A nanobody against cytochrome c

The binder covered a surface of helices and loops, where hydrophobic side chains lay beside arginines. The target was cytochrome c from Pseudomonadota, possibly one domain of the protein.

Target sequence: MRAGWLSASIALLMPTPVLAGTGDVGRQLYEQRCAICHGADLRGTGPLAHKSNPPTIDLTAPPFRRRLATYPGVIVASVVLRPNGDLIPRVLRENNVHIPPHRWTADDLRAVDAYIRGYLRQHR

Starting nanobody: QVQLQESGGGLVQPGGSLRLSCAASGFTVSTYLTGWFRQAPGKEREFVAASVSLFGVINYADSVKGRFTISTDNAKNTVYLQMNSLNSGDTAVYYCAALRDLIPIPNLQERASYWGQGTQVTVSS

Here is the predicted structure of the unmutated complex.
């Protein structure tokens, strides 16, 4: 006859609420639309990086960091000033990459800008 | 309904200054791609300047860099073009344009959703 005290440590498995924030949207937009050239590490290492003209830049390198410091709008400018509001459609088509058109909102542009800036602050 | 109304054109001497205004209704200028184009007699319409003021995005034609400044007054929902050091090559009808979507500026002339009626700028001695 064994009387055992079961000390049940109730690990309260509470679901941590996932706060849907602009950081998550910005990361998703970057991964879906930018990383094919710039890479997940922002270093210009994506599979199509070498197909662009001018060549895909390393966003983590000093030249871009200096440009961002002197032109705070440069990330948004690189989206809205390009011929298609997105990457190079000819390069995507020639390489059988299908990325659906994206209708950029102001909130989307803020999100991707914040994601890139946050990444740069965390990585030297 | 979206409307763009230019004003501020006129006759000015070489080296003079002029400020064009583009009053907008039916949309918020700060969130649109807005810009200025010009057309001299017998010539194709050409890009002058564009901006998305919410993000501080600004672009100028090379021929006007350093002389012209695009800006916005969000309270008045108005886009301005400050033109300094004017010369005879700046004589044209100036048009305000807007693109509803935030899609790329190089195609603004082909893709602009709205145009103003134009305002004449004449630079002569």

Numbering is sequential along each chain, not by an antibody scheme. All structures were predicted, and every verdict on binding came from computing the interface rather than measuring it. Mutations were always in the binder, and each candidate was built on and compared with the best design so far.

The first candidate combined I58F in CDR2 with P104L in CDR3. I58 had grazed the target's Y71, and P104 had rested against its loop from R82 to G85. Predicted affinity was essentially unchanged, and the starting design was kept. F58 made a backbone hydrogen bond to target Y71. L104 contacted target L81 and took over a backbone bond to target V80 from binder I105, so gains may have offset losses.

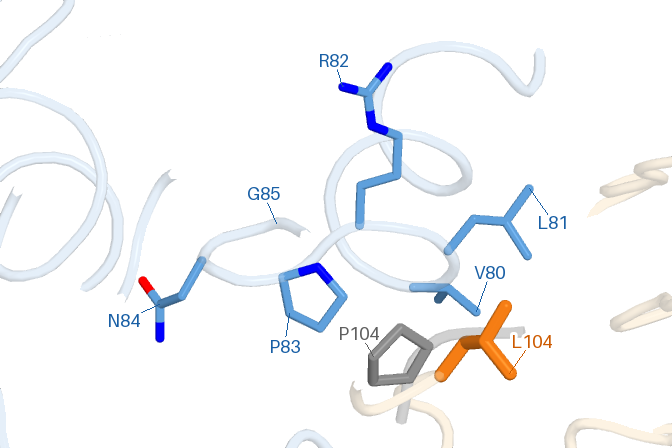
P104L beside target V80 to G85, with the old side chain gray, the new one orange and the target blue. Dashes in these pictures mark polar contacts in a single prediction; the text follows the consensus of the predictions, so the two can differ.

Next came V57F and P106V. V57 had nestled among the target's V76, A77, V80 and L81, while P106 skimmed its R82 and P83. The calculation strongly disfavored the pair, and no reliable complex emerged. Phenylalanine may have crowded a valine-sized site, or losing proline may have loosened CDR3.

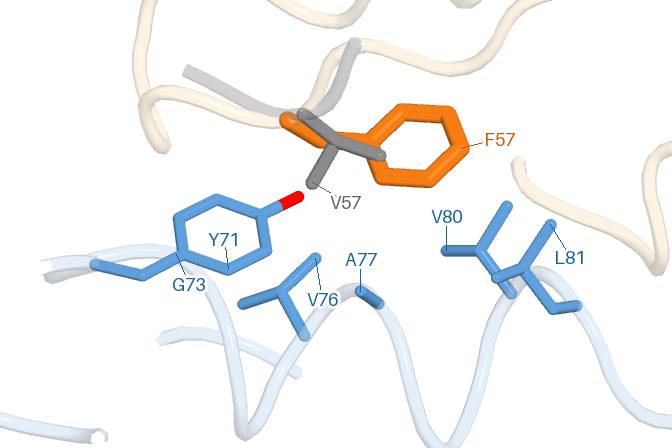
V57F with target V76, A77, V80 and L81.

The third candidate carried L54E, R100E and D101E. L54 had brushed the target's R110, R100 had no steady partner, and D101 formed a salt bridge with target R103. This combination was predicted to strengthen binding and became the best design so far. E54 formed a salt bridge with target R110, E100 lay lightly against target R103 and W104, and E101 kept its bridge while also lying along the arginine. Added negative charge probably suited this basic patch, though no single mutation could be credited.

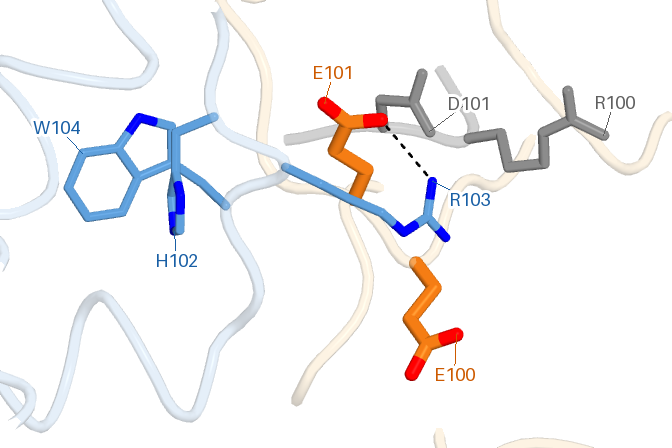
D101E and R100E near target H102, R103 and W104.

V29I changed a CDR1 residue with no steady contact to the target. Predicted affinity was lower, so valine stayed. Isoleucine made no steady contact either, leaving the result unexplained by the interface.

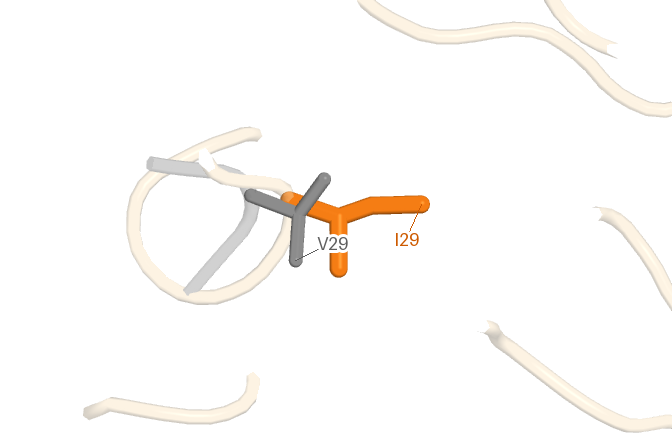
V29I, with no target residue near enough to draw.

L102E was then paired with P106Y. L102 had leaned on the target's T105, A106 and L109 and made a backbone hydrogen bond with its W104, while P106 had no steady partner. The predicted effect was negative. Y106 reached target R82, but E102 retained only target A106. A carboxylate was probably a poor substitute for leucine on this largely nonpolar patch.

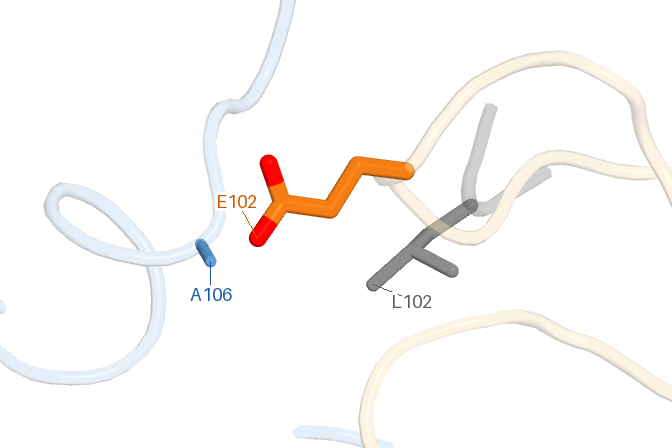
L102E near target A106, with the old binder laid onto the new pose.

Another candidate brought together L33E, I103V and N107D. Of the old residues, only I103 touched the target, and only faintly, at V80. By the model, it was far less likely to bind. It could not be placed with confidence, and the few earlier contacts offered no explanation.

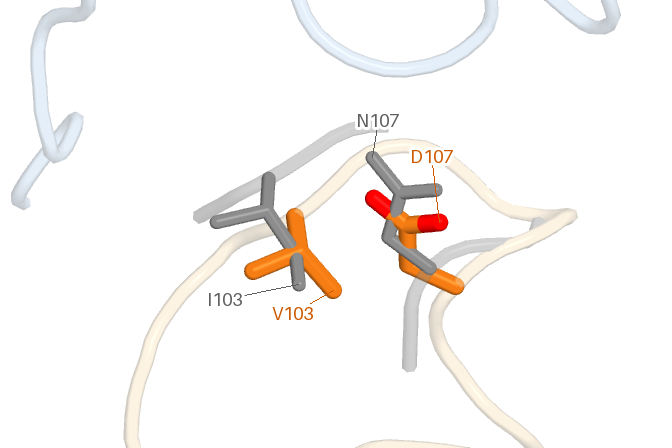
I103V and N107D, with no target residue within drawing range.

E54L and E101D restored two starting residues. E54 had paired with the target's R110, and E101 with its R103. The calculation disfavored this reversal, so both glutamates stayed. D101 still bridged to target R103, and binder P104 gained contact with target G85, but L54 merely grazed R110. The lost salt bridge was the likeliest cause.

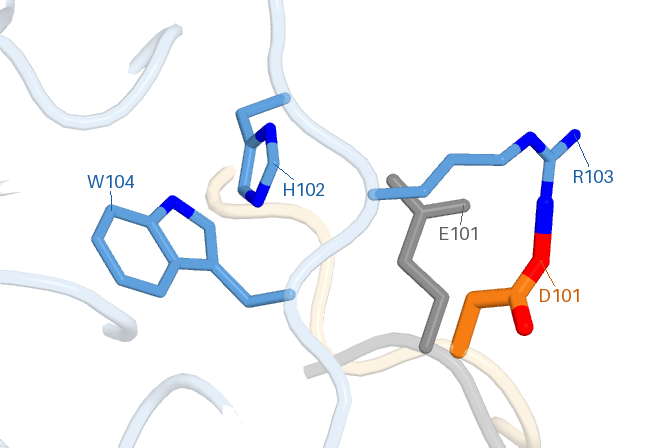
E101D beside target H102, R103 and W104.

V57I was tried with E101M. V57 had sat against the target's V76, A77 and L81, and E101 had bridged to its R103. Predicted affinity fell sharply, and the model found no dependable binding position. Methionine could not form a salt bridge, and isoleucine may have been too bulky; either could have been responsible.

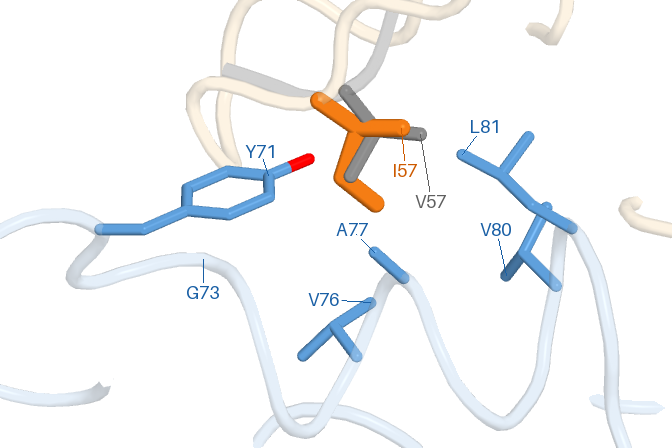
V57I among target V76, A77, V80 and L81.

V52G and P104G removed side chains that made only light contact, V52 with the target's V80 and P104 with its V79, V80 and R82. The pair was predicted to weaken binding. Neither glycine held a steady contact. Binder G56 gained a backbone hydrogen bond with target G73, but binder F55 lost target R110 and binder V57 lost target L81. The flexible glycines perhaps let the loops shift.

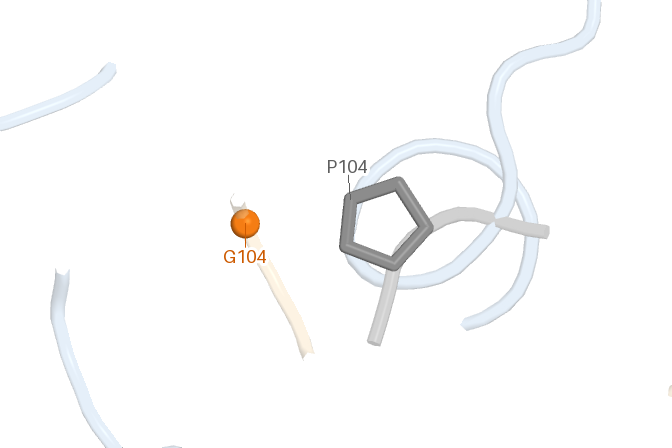
P104G, with the old binder laid onto the new pose and no target residue close enough to show.

L102F replaced the leucine that lay against the target's T105, A106 and L109 and bonded to the backbone of its W104. The predicted effect was positive, making this the best design so far. F102 gave up the backbone bond but pressed against target V80, W104 and L109. The larger ring probably compensated by covering more hydrophobic surface.

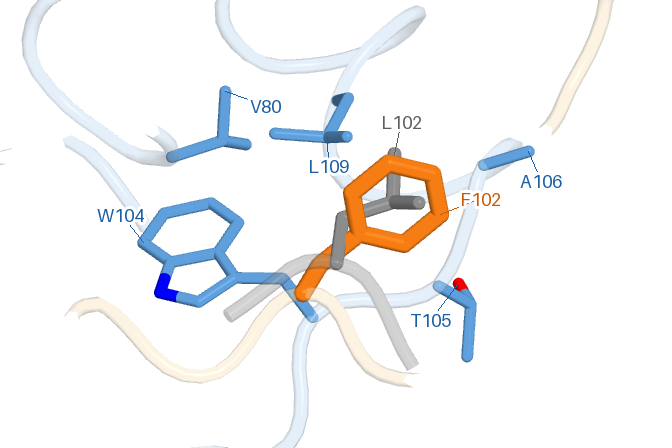
L102F with target V80, W104, T105, A106 and L109.

The following candidate combined L33E, L99S and F102L. L33 had brushed the target's L81, L99 had no steady contact, and F102 lay against target V80, W104 and L109. The calculation disfavored it heavily and gave no trustworthy complex. Since leucine at 102 had been accommodated before, suspicion fell on the other two mutations.

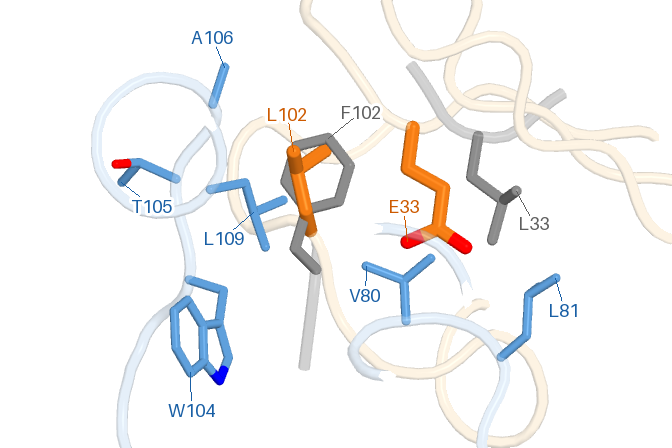
F102L and L33E near target V80, L81, W104 and L109.

L33E and F102L were also tested without L99S, replacing the same light contact with target L81 and the same ring against target V80, W104 and L109. Predicted affinity was much lower, again with no settled placement. This candidate differed from the third only by L33E, which implicated the glutamate. Its negative charge may have been poorly accommodated so near the target's hydrophobic helix.

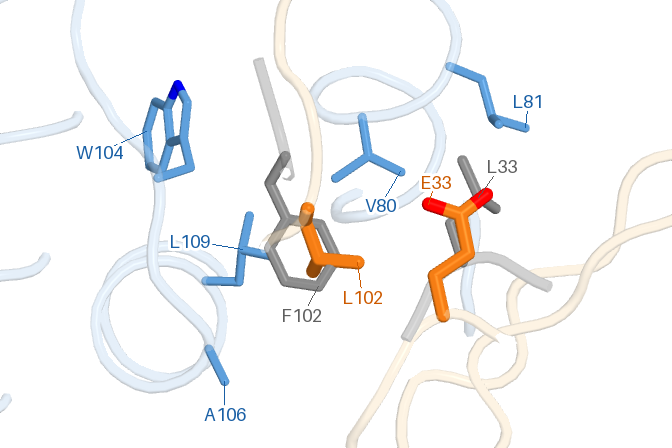
F102L and L33E with target V80, L81, W104, A106 and L109.

F55Y, V57I and L108E came next. F55 had lain against the target's V76, A106, L109 and R110, V57 against its G73, V76, A77 and L81, and L108 at the edge of its L81. The predicted effect was strongly negative, and the binding position was uncertain. An added hydroxyl, extra bulk or a new charge could each have disturbed these largely nonpolar contacts.

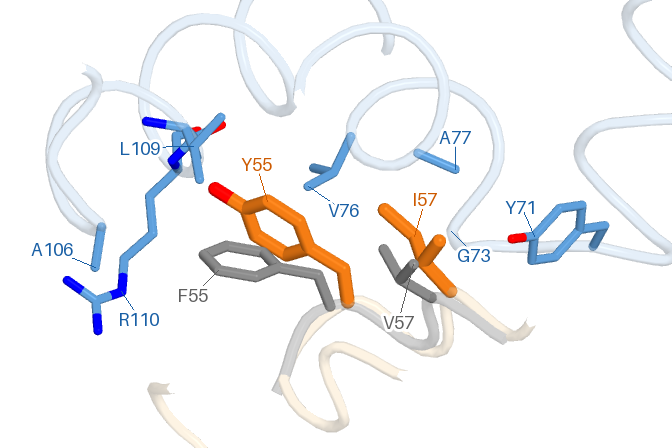
F55Y and V57I near target V76, A77, A106, L109 and R110, with the variant laid onto the earlier design's pose.

L33K was combined with E101D and I103N. L33 had skimmed the target's L81, while E101 bridged to its R103 and I103 grazed that same arginine. By the model, this candidate was less likely to bind. K33 lightly touched target V80, N103 brushed target V80, H102 and W104, and D101 had no steady partner. Losing the salt bridge plausibly mattered, although aspartate had reached the arginine in other designs.

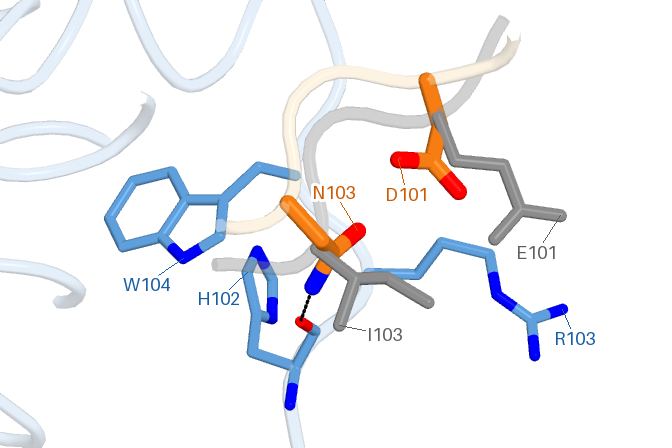
E101D and I103N beside target H102, R103 and W104.

I58D was paired with F102L. I58 had made a backbone hydrogen bond to the target's Y71, and F102 had covered its V80, W104 and L109. The calculation favored this candidate, and it became the best design so far. D58 only brushed target L81, while L102 regained its backbone bond with target W104 and its contacts with T105, A106 and L109. Binder T31, E101 and I105 gained contact with target A106, R103 and V80 respectively, and binder F55 lost target L109. Only I58D separated this design from the third candidate, so aspartate appeared helpful, perhaps by indirectly changing how the binder sat.

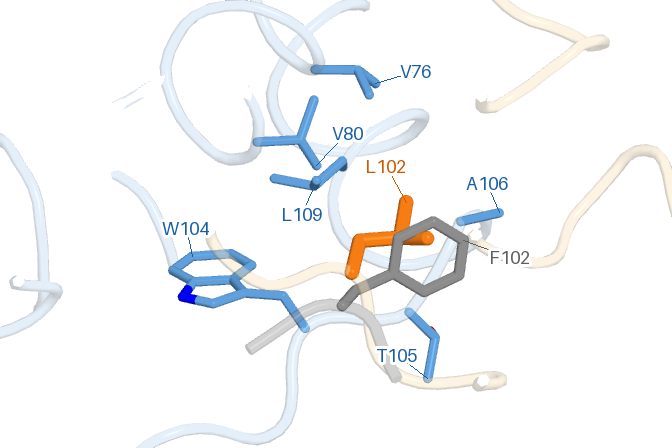
F102L with target V76, V80, W104, T105, A106 and L109.

That candidate was the best overall, carrying L54E, I58D, R100E and D101E. Its predicted affinity was far higher than the starting design's, with moderate confidence in the modelled interface.

Final nanobody: QVQLQESGGGLVQPGGSLRLSCAASGFTVSTYLTGWFRQAPGKEREFVAASVSEFGVDNYADSVKGRFTISTDNAKNTVYLQMNSLNSGDTAVYYCAALEELIPIPNLQERASYWGQGTQVTVSS

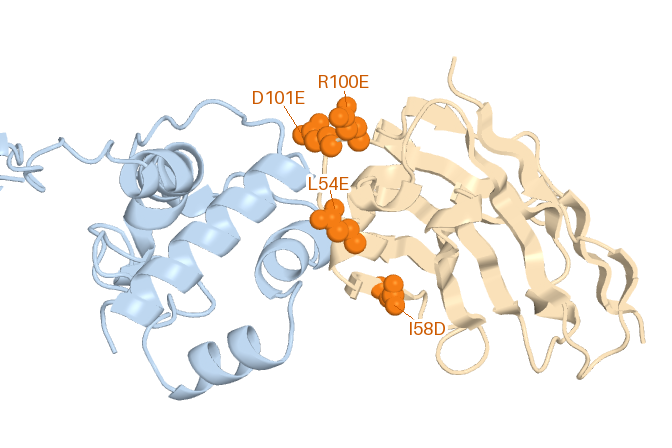
The whole final complex, with the target pale blue, the binder pale orange and side chains that differ from the start as orange spheres.

The predictions favored a hydrophobic center flanked by acidic residues. In the binder, F55 and V57 covered the target's helical surface around V76, A77, L81 and A106. Position 102 suited leucine or phenylalanine against target L109, and the backbones of L102 and I105 bonded to target W104 and V80. Glutamate was favored at binder position 54, facing target R110, and at 100 and 101, facing target R103, with E100 holding that salt bridge in the final model. Aspartate was favored at 58 despite little direct contact.

The clearest things to avoid in the binder were glutamate at 33 and isoleucine at 29. The predictions also argued against larger side chains at 57, a charge at 102, glycines at 52 and 104, and removing the acids that faced the target's arginines, although those changes were tested only in combinations.